Researcher: The target is 5-hydroxyisourate hydrolase from Hyphomicrobiales: MAGLSTHVLDTSNGLPAPGLKIELWSGDGKNLLNEAVTNQDGRTDVPLLSADDASDGFYEIKFFAGDYLTGRGEEDAFYDVISIRFRFDTGRPHHHIPLLLSPFGYSTYRGS

The starting nanobody, numbered sequentially, is: EVQLVESGGGLVQAGGSLRLSCVASGITLTNHSLAWYRQPPGNERDWVATIYKSSTSYADSVKGRFTVSRDNAKNTLYLQMNSLEPEDTATYYCWDYRQRIWGQGTLVTVSS

The two are predicted to dock like this:
């Protein structure tokens, strides 16, 4: 059944980004709904939001890109947290919101 | 003071096993996303494994050989390392995604 998923690609090397922390928040920013860490494929093992828990309205995904970029124990990454606020429509079969990440740029989009 | 302290490293022959521990003080690790990373000599830290609640994930290079686990009563994260190879030689660090802190590391040396 439909839910919310993501995929993080490290575009500096063209590979998935493992070990990247993700948080899902309610659209008003008040409630942490879920958290996950990307696996070897740059995906989460379970959907960030299950279809049973989803409702129409806004959500916010926070990607902890800075920790990933400096995962070598250094604290000098340009990004810290990348936040994406988007509208979830329960009438659609699925929402996929990937992140293409490099040290000084990122892209996100509604995928399939 | 919040600290993570790794232990259990040492010299081991190829094919051998070690169990690493990471003990937290000043915080409770229950429900935290936790990870093991390793830094081979002269290289960057690499993600090894993550645990969150009952979910675990592993880097491809260690799947089937390493097992991450936690004991909430002992406030401890473990890494069971079997079938060790010389390429596993590294300093191993634990990471708490919620506190965004590293341990000091424990050295594992795998000899031929």

Modeller: The structures and binding effects discussed here are all inferred by computation, not observed.

Researcher: Ser57, in the binder's CDR2, grazes target Asn39 and Asp45. Is p.Ser57Val harmful or helpful?

Modeller: Very harmful, the prediction suggests. No reliable binding pose emerges, and serine's faint contacts don't explain why. The start remains the working design.

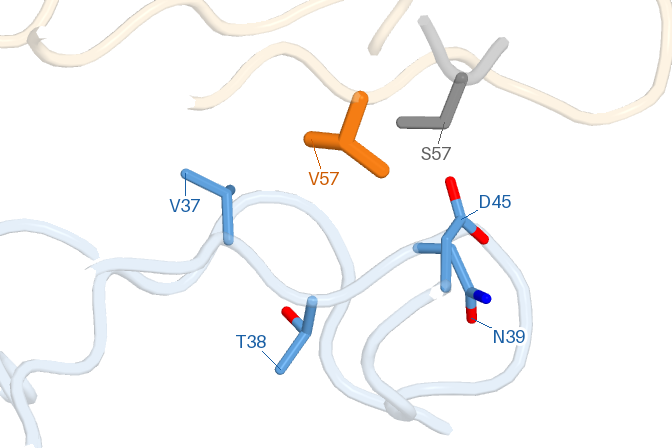
p.Ser57Val (old side chain gray, new orange) with target Val37, Asn39 and Asp45 (blue). Each close-up shows one of several predicted models, with close polar atoms joined by dashes; the description keeps to bonds found in a majority of the models.

Researcher: In CDR2, Ser55 has no lasting contact and Thr56 brushes target Asp45. CDR3's Tyr97 hydrogen-bonds to the target's Gly19 backbone and rests against Lys21 and Val37. Does p.Ser55Gln/p.Thr56Lys/p.Tyr97Gln harm or help the complex?

Modeller: It is predicted to harm it greatly. The binder shifts: Gln55 meets target Glu35, Lys56 finds no partner, and Gln97 keeps the backbone bond while touching target Asp67. Framework Tyr37 loses its bond to target Gly19, and framework Glu44 its salt bridge to target Arg72. No single change can be blamed.

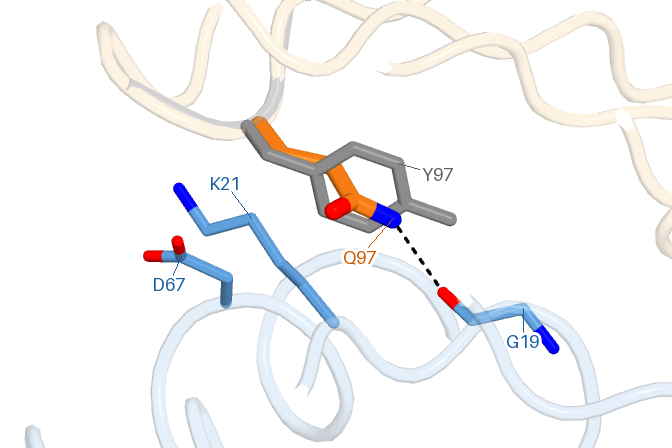
p.Tyr97Gln with target Gly19, Lys21 and Asp67, the old binder overlaid on the new pose.

Researcher: CDR1's Ser33 skims target Lys21, Glu35 and Val37, CDR2's Tyr58 skims target Gln40, and CDR3's Arg98 forms a salt bridge with target Glu35. Will p.Ser33Gln/p.Tyr58Asn/p.Arg98Leu bind worse?

Modeller: Yes, much worse in the model, with no dependable pose. Leucine cannot pair with an acid, which may contribute, but the changes aren't separated.

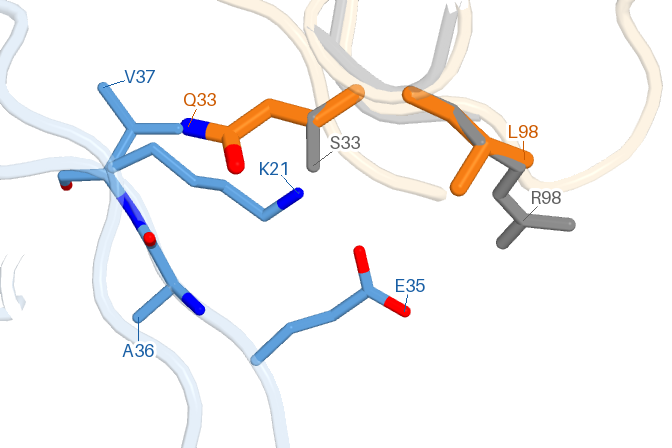
p.Ser33Gln and p.Arg98Leu on the earlier pose, with target Lys21, Glu35 and Val37.

Researcher: What happens to binding with p.Ser55Gln alone, where the serine has no regular partner?

Modeller: Predicted binding gets much weaker, and the binder can't be placed with confidence. The contacts offer no explanation.

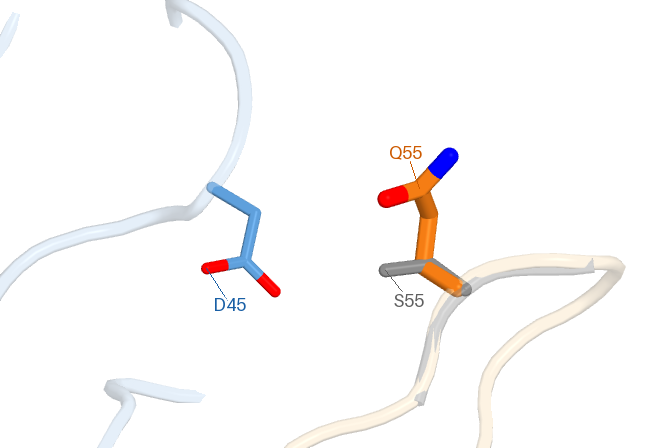
p.Ser55Gln on the earlier pose, with target Asp45.

Researcher: What's the outcome of p.Ser55Gln/p.Ser57Val/p.Tyr97Gln? It replaces the free Ser55, the Ser57 near target Asn39 and Asp45, and the Tyr97 on target Gly19, Lys21 and Val37.

Modeller: A predicted improvement, and this mutant becomes the working design. In a shifted pose, Gln55 touches target Ala36 and hydrogen-bonds to the Val37 backbone, Val57 lies against target Val37 and Asn39, and Gln97 meets target Asp67. Binder Lys53 gains a salt bridge to target Glu35, though the framework's Tyr37 bond and Glu44 bridge go. Gln55 and Val57 each fare badly alone, so they probably suit this target strand only in the new arrangement.

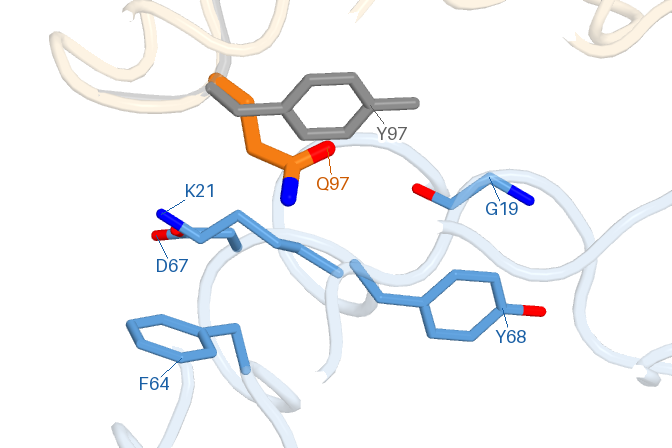
p.Tyr97Gln with target Gly19, Lys21, Phe64 and Asp67, the old binder overlaid on the new pose.

Researcher: Binder Tyr58 still grazes target Gln40, and Gln97 sits against target Asp67. Is p.Tyr58Phe/p.Gln97Phe harmful or helpful?

Modeller: Strongly harmful, going by the prediction, which yields no trustworthy pose. Both changes remove polar groups, and a phenyl ring may be a poor neighbour for aspartate, but either could be responsible.

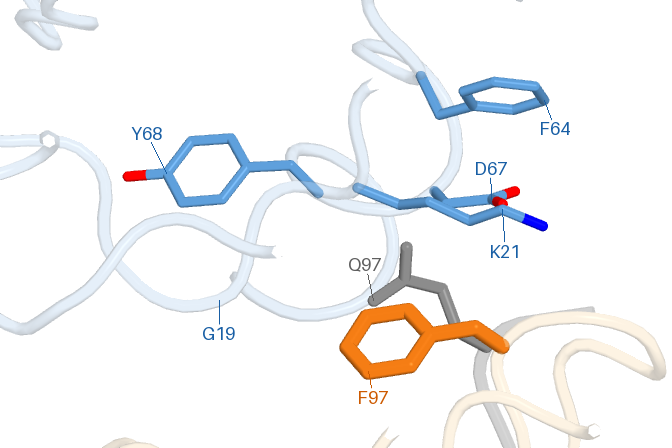
p.Gln97Phe with target Lys21, Phe64, Asp67 and Tyr68.

Researcher: Binder Gln55 and Val57 cover the target strand from Ala36 to Asn39, while Gln97 touches target Asp67. Does p.Gln55Thr/p.Val57Ile/p.Gln97Arg harm or help the complex?

Modeller: The model indicates severe harm and settles on no pose. Threonine may be too short, isoleucine too bulky, or arginine too close to target Lys21; this mutant can't distinguish them.

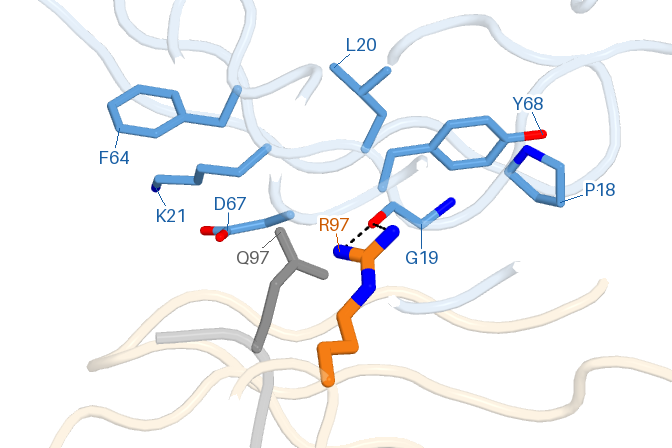
p.Gln97Arg with target Lys21, Phe64, Asp67 and Tyr68.

Researcher: CDR2's Lys53 has that salt bridge to target Glu35. Is p.Lys53Arg going to bind worse?

Modeller: Yes, it's expected to. Arginine keeps both the contact and the bridge, so these don't account for the drop.

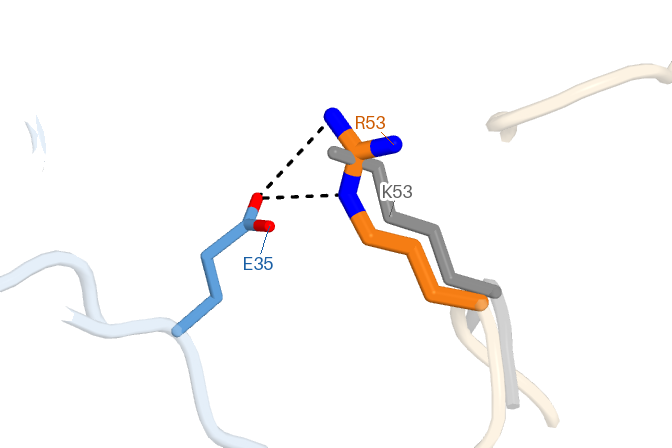
p.Lys53Arg with target Glu35.

Researcher: CDR3's Arg100 lies along target Gly66, Asp67 and Thr70, with salt bridges to Asp67 and Asp80. What happens with p.Arg100Ile?

Modeller: Computed binding weakens sharply. Isoleucine retains only target Thr70. This change stands alone, and the likely cause is that the acidic patch loses its positive partner.

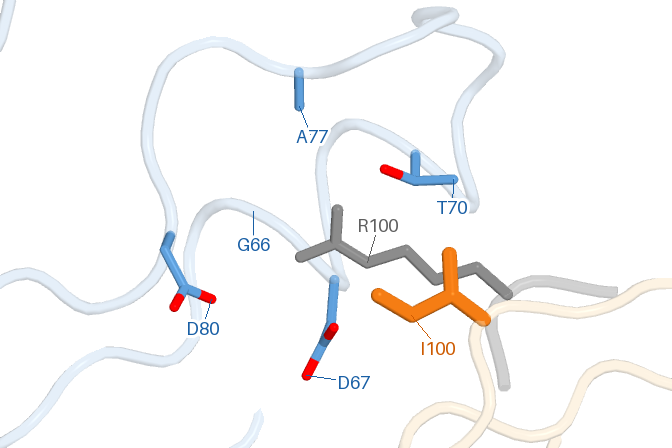
p.Arg100Ile with target Asp67, Thr70 and Asp80.

Researcher: Binder Val57 rests on target Val37 and Asn39. What's the binding outcome of p.Val57Pro?

Modeller: A predicted reduction. Proline touches the same residues, but it restricts the backbone and lacks an amide hydrogen, which may suit the binder's strand less well.

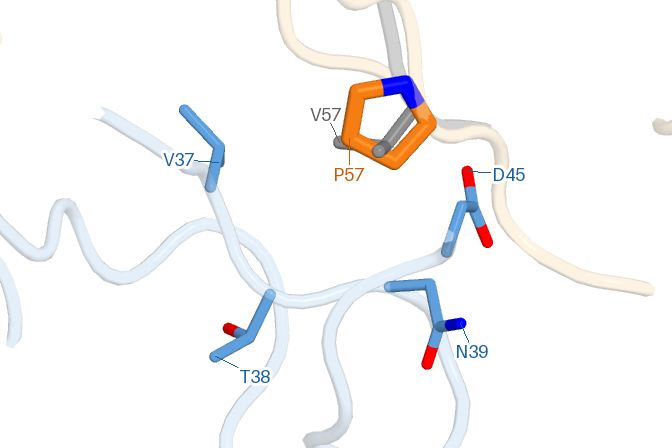
p.Val57Pro with target Val37 and Asn39.

Researcher: Binder Ser33 now has no steady partner. CDR2's Tyr52 contacts target Lys21, Glu35 and Val37, hydrogen-bonding to Glu35. Is p.Ser33Thr/p.Tyr52Leu harmful or helpful?

Modeller: Helpful, it appears from the prediction, and both changes enter the working design. Thr33 touches and hydrogen-bonds to target Lys21, while Leu52 fits against target Lys21, Glu35 and Ala36. Leucine may suit the hydrocarbon stems of those charged side chains, though the credit can't be divided. The gain comes despite losing the tyrosine's hydrogen bond and binder Lys53's salt bridge.

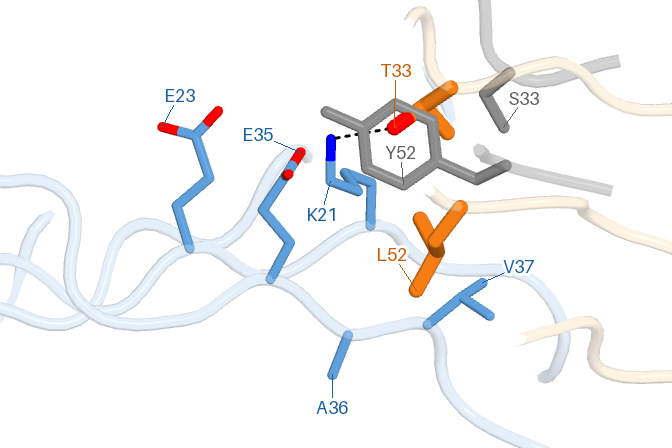
p.Ser33Thr/p.Tyr52Leu with target Lys21, Glu35, Ala36 and Val37.

Researcher: Gln99 in CDR3 makes no persistent target contact. Does p.Gln99Ser harm or help the complex?

Modeller: It helps, as modelled, and joins the working design. Serine makes no lasting contact either, so any benefit is presumably indirect, perhaps through the loop that carries binder Arg100.

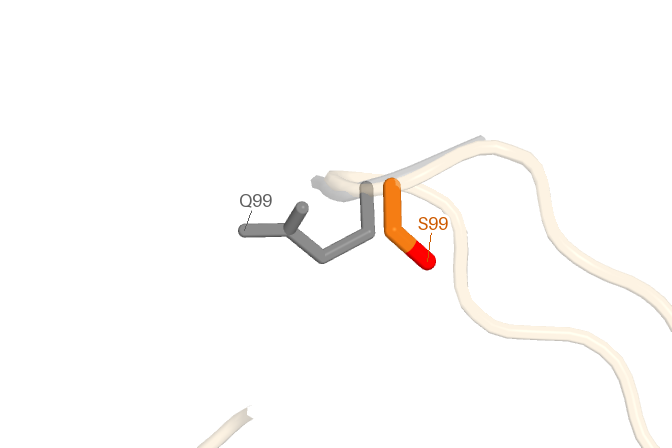
p.Gln99Ser, with no target residue close enough to draw.

Researcher: CDR1's Thr30 also sits clear of the target. Will p.Thr30Arg bind worse?

Modeller: No, about equally by prediction. Arginine finds no partner, so its charge probably has little to act on. The working design keeps threonine.

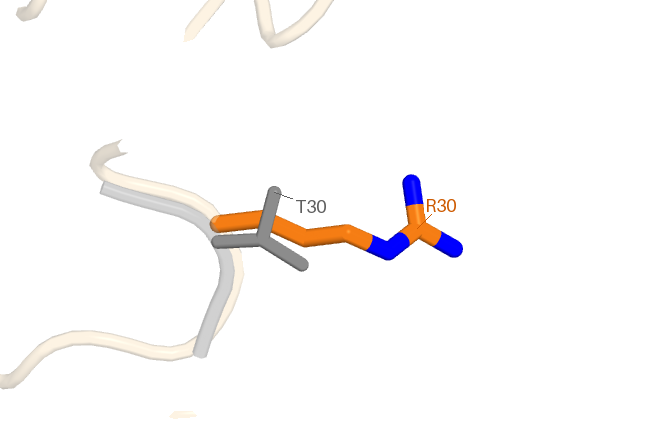
p.Thr30Arg, with no target residue close enough to draw.

Researcher: Binder Lys53 now only brushes target Glu35, and neighbouring Ser54 is free. What happens with p.Lys53Arg/p.Ser54Glu?

Modeller: Modelled binding gets weaker. Arg53 bridges to target Glu35, Glu54 stays unpaired, and binder Gln55 and Gln97 pick up hydrogen bonds. However, binder Thr33 loses its bond to target Lys21. That loss, or extra negative charge near an acidic surface, may outweigh the gains.

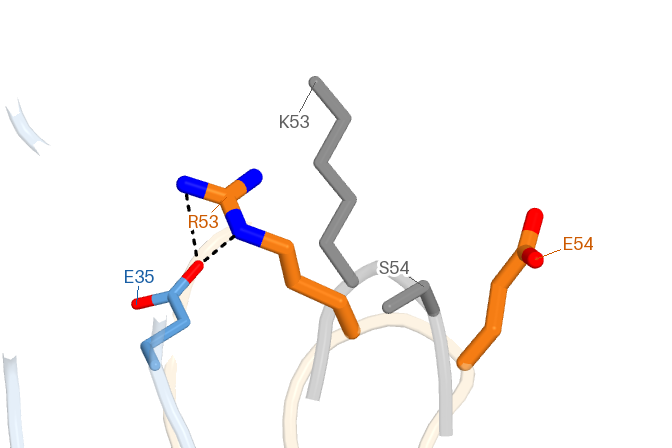
p.Lys53Arg/p.Ser54Glu with target Glu35.

Researcher: Binder Leu52 covers target Lys21, Glu35 and Ala36, and Arg100 pairs with target Asp67 and Asp80. What's the outcome of p.Leu52His/p.Arg100Tyr?

Modeller: A large predicted reduction, without a credible pose. Tyrosine cannot form salt bridges, so this fits the isoleucine result at 100, though the more polar histidine may also cost something.

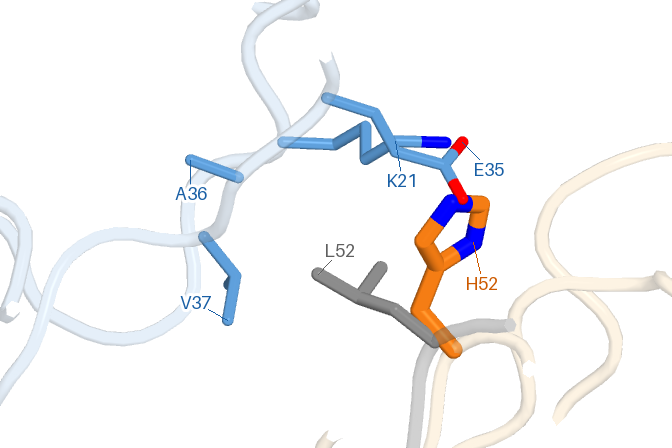
p.Leu52His on the earlier pose, with target Lys21, Glu35 and Ala36.

Researcher: CDR1's Thr28 and Thr30 have no regular partners, and Lys53 skims target Glu35. Is p.Thr28Pro/p.Thr30Arg/p.Lys53Arg harmful or helpful?

Modeller: Neither, according to the model, so the working design stands. Pro28 and Arg30 stay off the target and Arg53 only grazes target Glu35, leaving the interface much as it was.

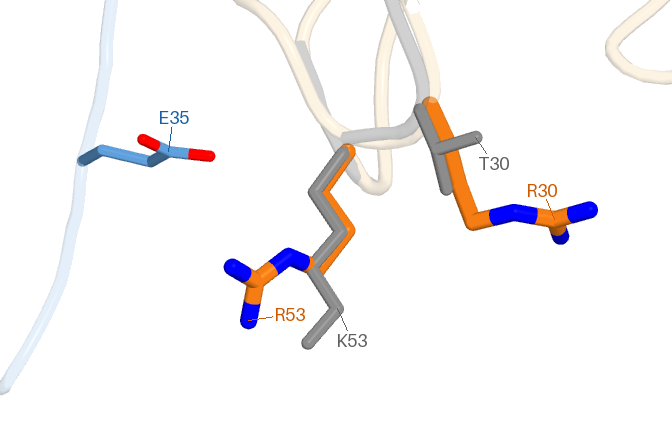
p.Thr30Arg and p.Lys53Arg with target Glu35.

Researcher: Binder Arg98 no longer has a steady target contact. With Thr30 free and Lys53 brushing target Glu35, does p.Thr30Arg/p.Lys53Arg/p.Arg98Gly harm or help the complex?

Modeller: It's predicted to do considerable harm, although Arg53 bridges to target Glu35. Arg30 and Gly98 touch nothing consistently. The previous mutant tolerates both new arginines, so suspicion falls on the glycine.

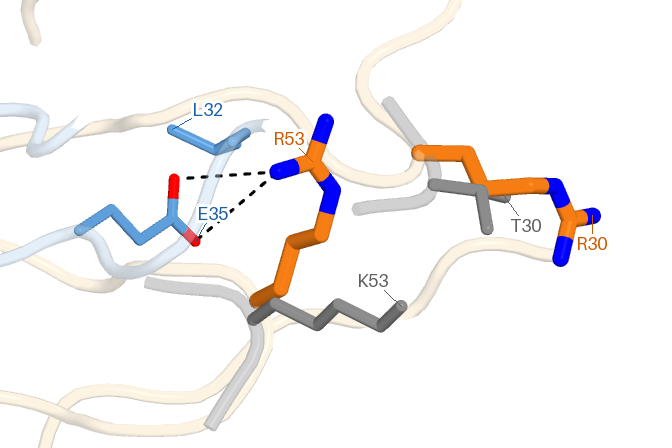
p.Thr30Arg and p.Lys53Arg with target Leu32 and Glu35.

Researcher: Is p.Arg98Gly by itself going to bind worse, given that the arginine holds no target residue?

Modeller: Yes, far worse in the prediction, and the pose moves. No direct contact is lost at that position. Glycine may loosen CDR3, or the positive charge may matter at a distance.

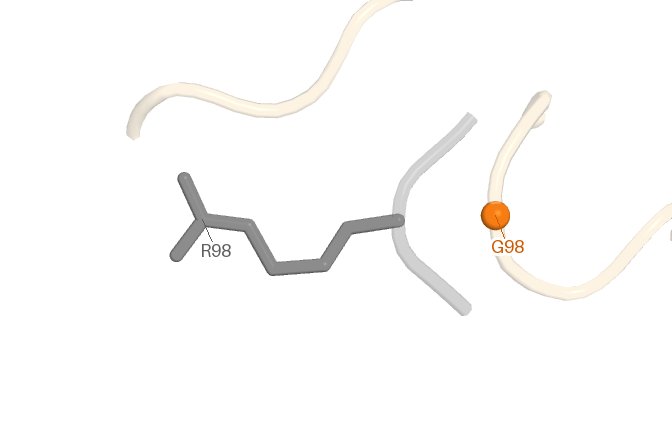
p.Arg98Gly, with no target residue close enough to draw.

Researcher: What happens with p.Leu52Gly/p.Arg100Tyr, replacing the leucine on target Lys21, Glu35 and Ala36 and the arginine paired with target Asp67 and Asp80?

Modeller: Expected binding falls steeply, and no convincing pose remains. Glycine offers no side chain to fill leucine's place and tyrosine no positive charge, so both plausibly contribute.

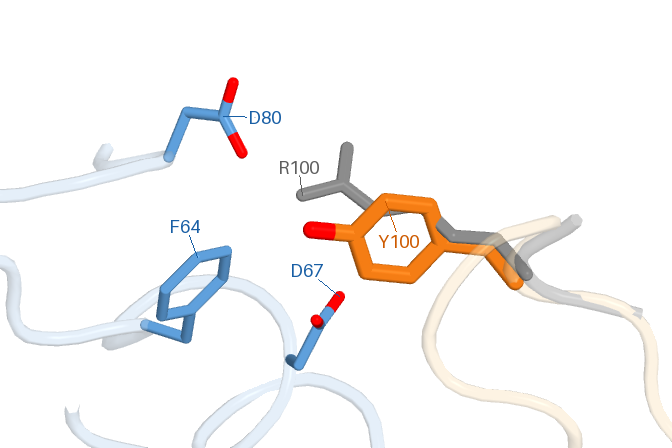
p.Arg100Tyr on the earlier pose, with target Phe64, Asp67 and Asp80.

Researcher: Which design comes out best overall?

Modeller: The one carrying p.Ser33Thr/p.Tyr52Leu/p.Ser55Gln/p.Ser57Val/p.Tyr97Gln/p.Gln99Ser. It is predicted to bind far better than the start, with a confidently modelled interface.

Its sequence is: EVQLVESGGGLVQAGGSLRLSCVASGITLTNHTLAWYRQPPGNERDWVATILKSQTVYADSVKGRFTVSRDNAKNTLYLQMNSLEPEDTATYYCWDQRSRIWGQGTLVTVSS

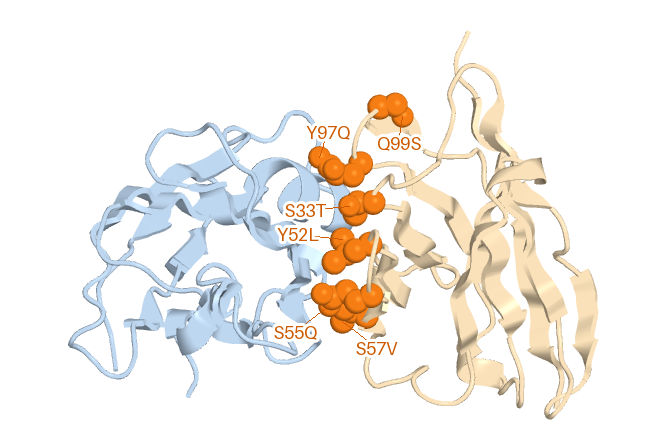
The final complex, with the target pale blue, the binder pale orange and the changed side chains as orange spheres.

Researcher: What does this target want from a binder?

Modeller: The predictions favor arginine at binder position 100, facing target Asp67 and Asp80. Along the target's strands, they favor modestly sized side chains: Thr33 donating or accepting a hydrogen bond at target Lys21, Leu52 against target Lys21, Glu35 and Ala36, and Thr50 and Val57 on target Val37.

Other contacts are kept from the start, though never varied. Binder Trp47 covers target Pro18, Gly19 and Asn39, Trp95 meets target Asp67, and Tyr37 and Trp102 lie on target Gly71. Binder Asp60 makes a backbone hydrogen bond with target Gln40, but sits near the like-charged target Asp41.

The predictions also favor Gln55, Val57 and Gln97 as a set, although neither glutamine holds a steady contact in the final model, along with serine at 99 and arginine at 98. They argue against uncharged residues at 100, glycine at 98 and proline at 57, and show no gain from arginine at 30 or 53, even where Arg53 pairs with target Glu35.